# Reading mutations in a minibinder against DNA primase

Our target is DNA primase from Alphaproteobacteria.

Target sequence: MANAPARPNFSLINRAAVARLPDVLARLLPGGCPIGNEWHVGSLRGDTGDSLRVRLRGERAGAWCDFATGDKGGDPISLAAAVAGISQDEAARRLARMLGMEDAAHG

Starting minibinder sequence: MTKEERLNIATDGQFFMYDVINVTDPKELLEFAKRFEEGEGVDPLEALRVYLELAEEEGIKTEMYKQIKKLYEYLKREVEKQ

The two are predicted to dock like this:
């Protein structure tokens, strides 16, 4: 009941990450850079290159896809999960810590 | 057109595919296509076509490629009915 770990507040964490998206991306994918409305990087490991794109602004801000691998996701939590090879719950907690939002990490 | 420019367009095709991955109704699909073009400034049918061309040149046959090929053929037929 009340003492079980609550699921992270994905909506709140994603909105905050989108609001600070270039800073989040510089930490998740430091090998990339912003060009136009997209962060460009070569892979989920942050290699140089151009096949992985993350939307920076607009309706799809935070959505991402990789042309070469077909990997994709709709939000910064999914990107953090894919980058680190971890669950979305754990990725959400890590993003919340990055953003100073530890309360949102616990629900 | 440079490879970077083609990749930008192909990326729009991937994002469109993501937007409509669960859409089965052709009327809804055409509405999503109209909204996508209004918001992104690119025709999603063209974006899907450019994705397929570039993927085939690179030898990329991922599950995303297969899904985009099916979507492209379906959307093309629905657009032609209009």
């Amino acid at each position: 009941m009340a003492n079980a770990p609550a699921r992270p507040n994905f909506s709140l964490i994603n909105r905050a990450a989108v609001a600070r998206l270039p800073d989040v991306l510089a930490r998740l994918l430091p090998g990339g850079c912003p060009i136009g409305n997209e962060w460009h990087v070569g892979s989920l490991r942050g290699d140089t290159g151009d096949s992985l794109r993350v939307r920076l602004r607009g309706e799809r801000a935070g959505a991402w896809c990789d042309f070469a691998t077909g990997d994709k996701g709709g939000d910064p939590i999914s990107l953090a999960a894919a980058v680190a090879g971890i669950s979305q719950d754990e990725a959400a907690r890590r993003l919340a810590r990055m953003l100073g939002m530890e309360d949102a990490a616990h629900g | 057109m440079t490879k970077e420019e083609r990749l930008n367009i192909a990326t729009d095709g991937q994002f469109f595919m993501y937007d409509v991955i669960n859409v089965t109704d052709p009327k809804e699909l055409l509405e999503f296509a109209k909204r996508f073009e209004e918001g992104e400034g690119v025709d999603p049918l063209e974006a899907l076509r450019v994705y397929l061309e570039l993927a085939e040149e690179e030898g990329i046959k991922t599950e995303m490629y297969k899904q985009i090929k099916k979507l492209y053929e379906y959307l093309k037929r629905e657009v032609e009915k209009q």

Every structure and binding outcome here is a computed prediction, with no laboratory measurement behind it.

## Y18->I

We begin with Y18->I, in the binder's first helix. The starting design has no reliable placement on the target, so we cannot say what the tyrosine touches.

This mutation is expected to raise affinity greatly. I18 rests against target K72, and a plausible reading is that an aliphatic side chain fits beside the lysine better than a broad ring does. This candidate becomes the parent sequence, the best so far, on which we build.

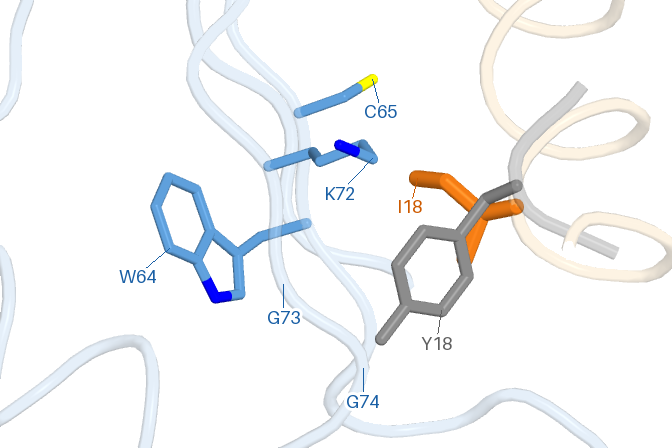
Y18->I near target W64, C65 and K72, with the old side chain in gray, the new one in orange and target residues in blue. In every panel, a dashed line is a polar contact in that particular model; the text follows the consensus of the predictions, so the two can differ.

## L7->Y

Next is L7->Y, in the same helix. The leucine lies against target D50, R53 and F67.

Following this mutation, the binder is predicted to bind far less tightly, so we keep the parent sequence. No dependable complex emerges; perhaps tyrosine is too bulky for the space between those residues.

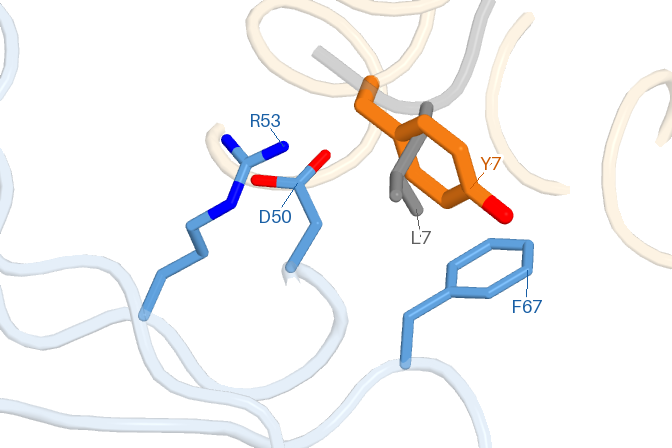
L7->Y beside target D50, R53 and F67.

## L7->A

L7->A puts a small side chain in place of that same leucine, with its contacts to target D50, R53 and F67.

If the binder undergoes this mutation, its complex is expected to form far less readily. Again there is no trustworthy placement. Alanine probably leaves empty the space that leucine fills, and L7 stays.

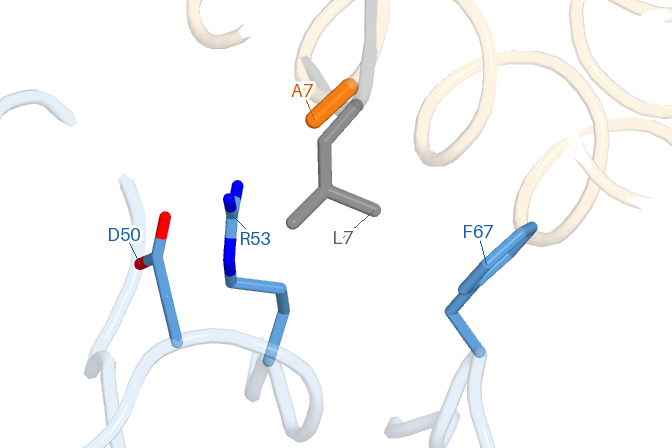
L7->A, overlaid on the parent's pose, with target D50, R53 and F67.

## F15->K + I18->D

This candidate carries F15->K + I18->D. Binder F15 lies across the target's strands, touching R53, R55, A63, W64 and C65, while I18 meets target K72.

The predicted affinity is severely compromised, and neither mutation is kept. The binder has no convincing position on the target. Exchanging hydrophobic packing for charges is the likely cause, but we cannot divide the blame between the two mutations.

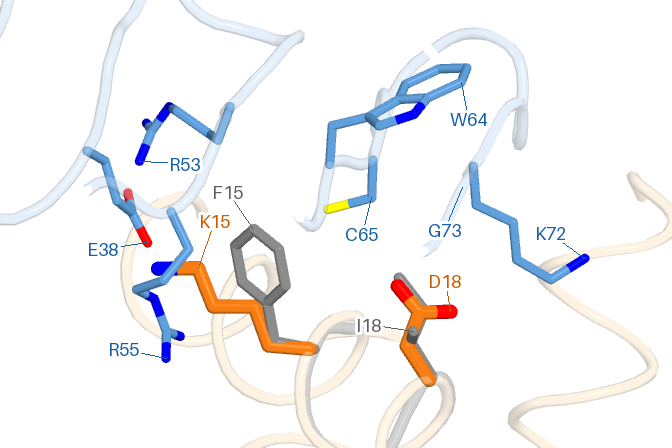
F15->K + I18->D, overlaid on the parent's pose, near target R53, R55, W64, C65 and K72.

## L7->K

Now consider L7->K, which brings a positive charge to where leucine meets target D50, R53 and F67.

After this mutation, the binder is modelled as holding on far more loosely than the parent sequence. K7 forms a salt bridge with D50 and still touches F67, but no longer packs against R53. Binder A55 also loses target F67, and binder E4 is no longer near D50. A salt bridge apparently cannot replace leucine's hydrophobic fit, so we retain L7.

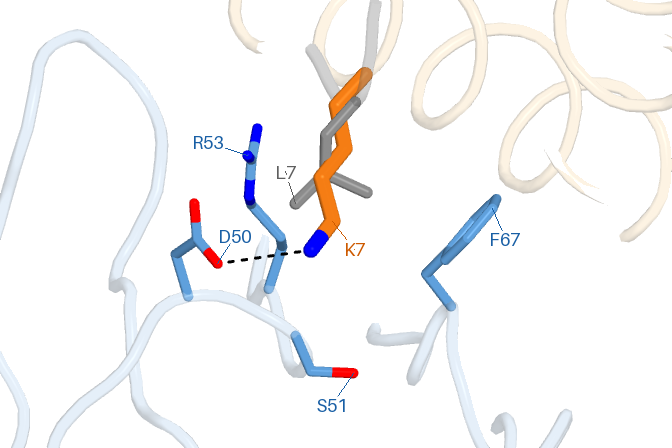
L7->K among target D50, S51, R53 and F67.

## E4->K

E4->K reverses a charge near the start of the binder's first helix. The glutamate sits close to target D50, which is also negative.

This mutation is expected to raise affinity. K4 only grazes D50, so the benefit probably comes from relieving repulsion more than from any new bond. K4 joins the parent sequence.

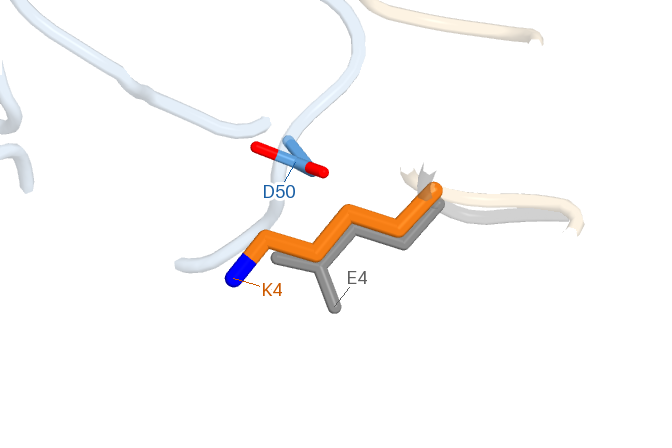
E4->K beside target D50.

## G39->E

Over in the binder's second helix, G39->E replaces a glycine that makes no consistent contact with the target.

Following this mutation, the binder is predicted to bind more tightly, and we carry it forward. E39 forms a salt bridge with target R60. It also lies against the like-charged target E59, which loses its salt bridge with binder R35. Presumably the pairing with R60 outweighs those costs, and glutamate may also support the helix better than glycine.

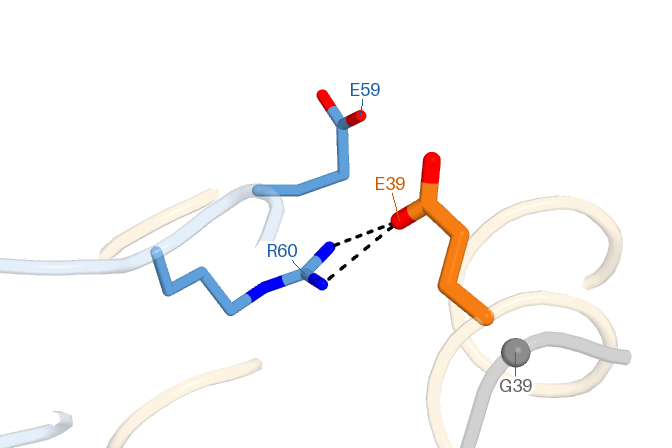
G39->E with target E59 and R60.

## D12->L + I18->M

Back in the first helix, we have D12->L + I18->M. Binder D12 makes a salt bridge with target R55 but sits near the negative target E38; I18 touches target K72.

With both mutations, the complex is expected to form more readily, and both enter the parent sequence. L12 just brushes E38 and R55. M18 keeps the K72 contact, while binder M17 loses its own. Less repulsion from E38 could help, as could methionine's flexibility, but this candidate cannot separate them.

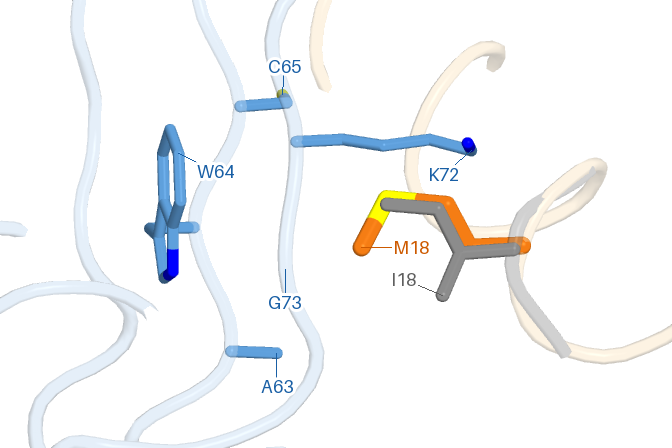
I18->M near target W64, C65 and K72.

## Y51->E

Y51->E takes us to the binder's third helix, where the tyrosine leans on F67 in a target loop.

Predicted affinity here is heavily compromised, and no reliable bound arrangement is found. A charged carboxylate is probably a poor substitute for an aromatic ring beside phenylalanine. We keep Y51.

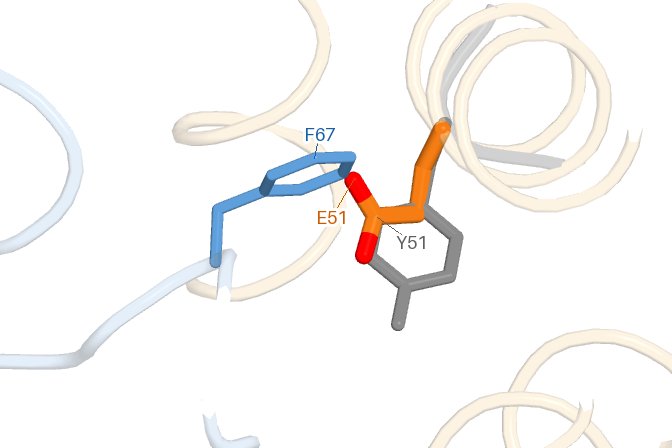
Y51->E, overlaid on the parent's pose, beside target F67.

## N8->M

Now take N8->M, in the first helix. The asparagine makes a hydrogen bond to target R53.

After this mutation, the binder is predicted to hold on more loosely than the parent sequence. M8 scarcely reaches R53, and binder A10 loses contact with target F67. The missing hydrogen bond is the likely cost, and the mutation is set aside.

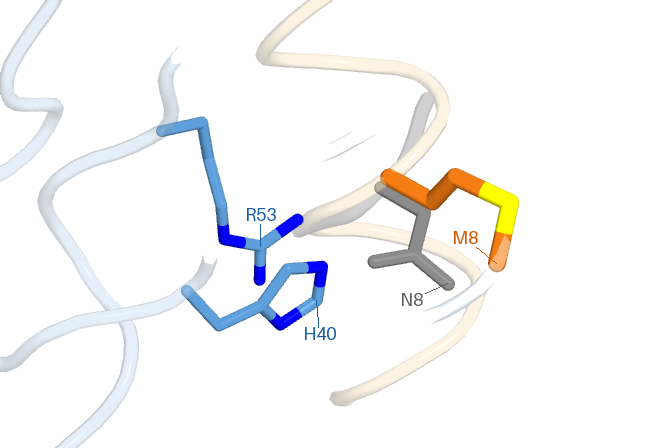
N8->M near target H40 and R53.

## N8->D

N8->D replaces the same hydrogen-bonding partner of target R53 with an acid of similar size.

This mutation is expected to leave affinity about where it is. D8 makes a salt bridge with R53 but lies near target E38 and D50, and binder K4 now approaches the positive R53. Attraction and repulsion may roughly cancel. The parent sequence keeps N8.

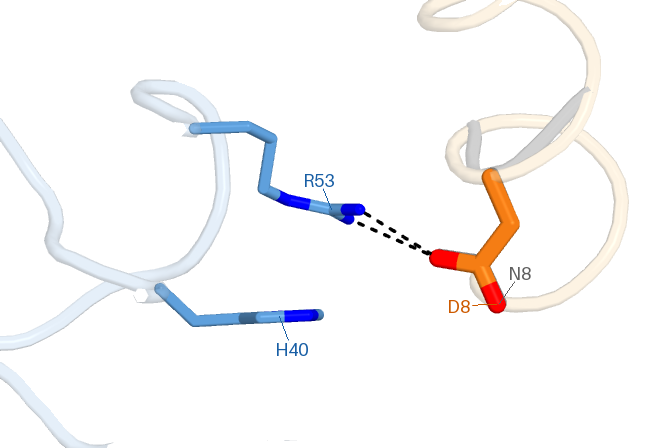
N8->D near target H40 and R53.

## L54->M

In the third helix, L54->M changes another binder residue that rests on target F67.

Following this mutation, the binder is predicted to bind about as tightly as the parent sequence. M54 also touches F67, suggesting that either of these similarly sized hydrophobic side chains will serve. We stay with L54.

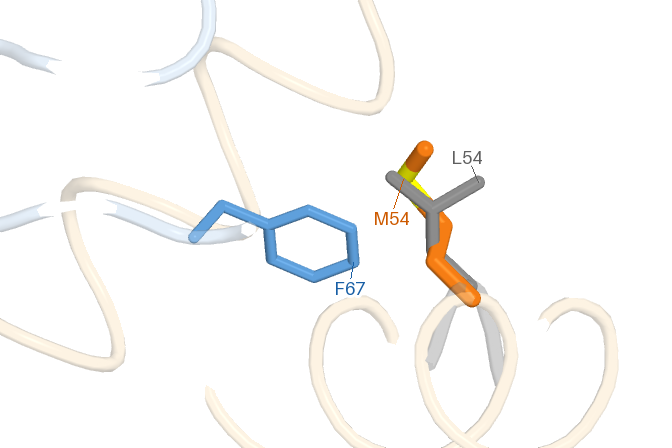
L54->M beside target F67.

## M18->F

M18->F introduces a ring where the binder's methionine lies against target K72.

If the binder takes this mutation, its complex is expected to form much less readily. F18 touches target K72, G73 and G74, and binder D19 gains packing against target R60. So added contacts need not help: the rigid ring may shift the binder into a poorer fit. M18 remains.

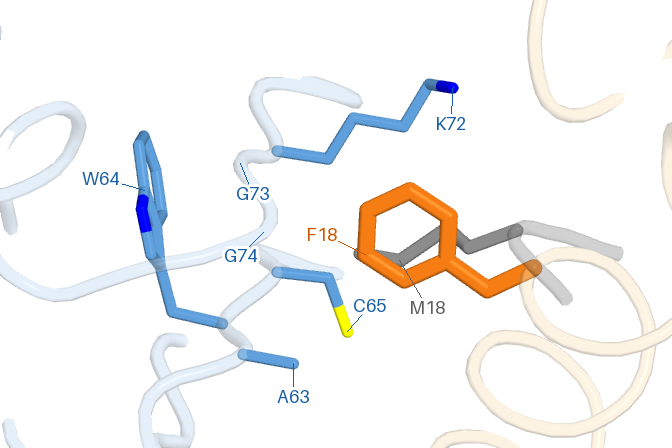
M18->F near target W64, K72, G73 and G74.

## M18->W

With M18->W, tryptophan replaces that same methionine beside target K72.

Computed affinity is badly compromised, and the parent sequence stands. W18 still touches K72, so the contacts alone do not explain the drop. Taken with tyrosine and phenylalanine, though, it suggests that this position accommodates aromatic rings poorly.

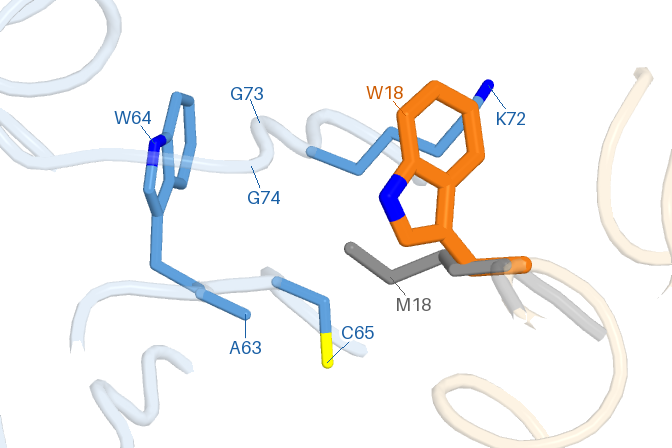
M18->W near target W64, K72, G73 and G74.

## A55->F

A55->F enlarges a residue in the binder's third helix whose methyl group touches target F67.

After this mutation, the modelled hold on the target is far looser, and the binder can no longer be placed with confidence. Since alanine already reaches F67, a phenyl ring probably crowds it. We keep A55.

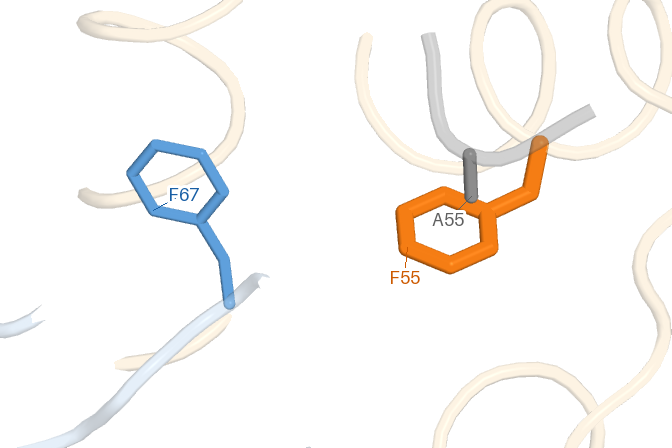
A55->F beside target F67.

## T11->I

T11->I, in the first helix, replaces a threonine that lies against target R53.

This mutation is expected to leave affinity essentially intact. I11 keeps R53 and also reaches target C65 and F67. Why the extra packing brings no clear gain is not evident from the contacts, and T11 stays.

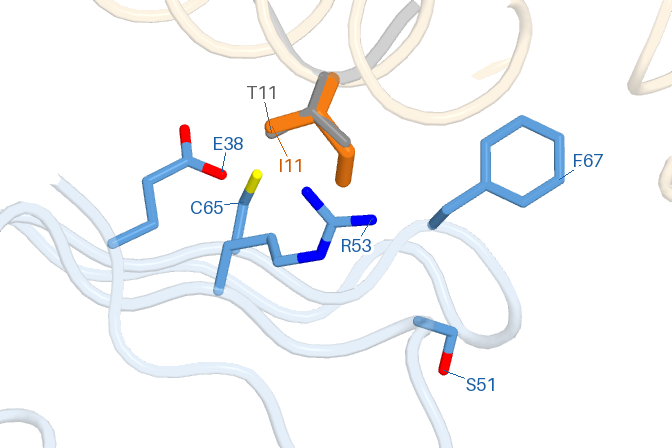
T11->I among target R53, C65 and F67.

## A10->L

One residue along, A10->L changes a binder alanine that touches target F67.

Following this mutation, the binder is predicted to bind less tightly. L10 still meets F67, and binder D19 and M64 gain packing against target R60 and G70 respectively, but binder L7 loses target R53. The larger side chain may nudge the helix out of position, so we keep A10.

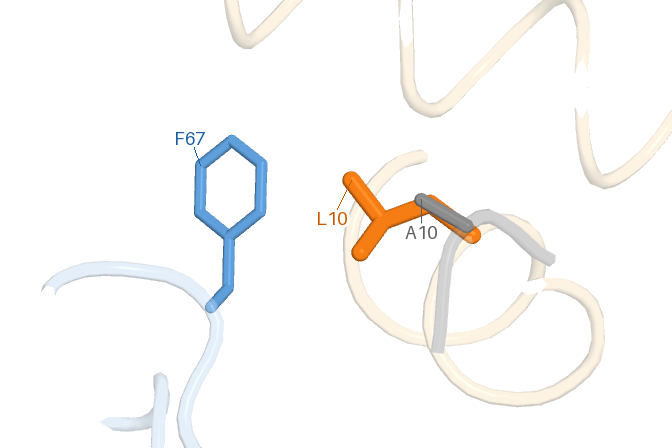
A10->L beside target F67.

## What this target asks of a binder

The best design in the series carries E4->K + D12->L + Y18->M + G39->E relative to the start. It is predicted to bind far better, with a confidently modelled interface.

Final sequence: MTKKERLNIATLGQFFMMDVINVTDPKELLEFAKRFEEEEGVDPLEALRVYLELAEEEGIKTEMYKQIKKLYEYLKREVEKQ

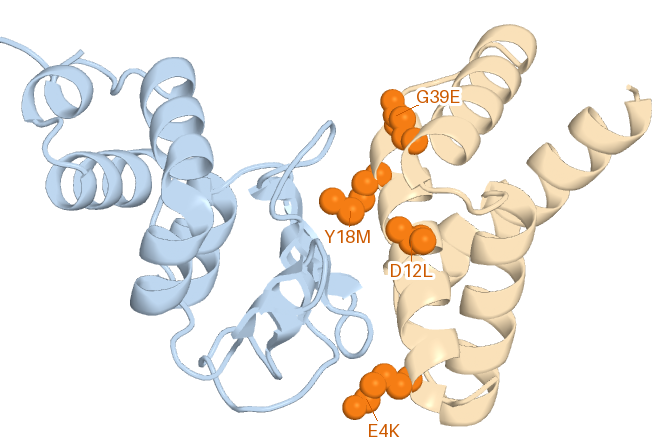
The whole final complex, with the target in pale blue, the binder in pale orange and side chains that differ from the start as orange spheres.

Above all, the predictions favor a closely fitted hydrophobic pocket around target F67, lined by binder L7, A10, Q14, Y51, L54, A55 and I60. They prefer leucine at 7, tyrosine over glutamate at 51, and small alanines at 10 and 55. Position 54 accepts leucine or methionine.

Along the target's strands, they favor methionine or isoleucine at binder position 18, against target K72. Binder F15 covers a broad patch nearby, although it is never changed alone. Beside target R53, binder position 8 does best with a polar partner, asparagine or aspartate, while position 11 takes threonine or isoleucine.

Around that core, the favored design offers acids to the target's arginines: binder D19, E39 and E40 pair with R60, and E40 with R55 as well. It has lysine instead of an acid at position 4, near target D50, and leucine at 12, near target E38, though that leucine's own contribution is unknown.

For predicted affinity, the things to avoid are aromatic rings at binder position 18, extra bulk at 10 or 55, a much larger or smaller residue at 7, and charges in the pocket that holds target F67.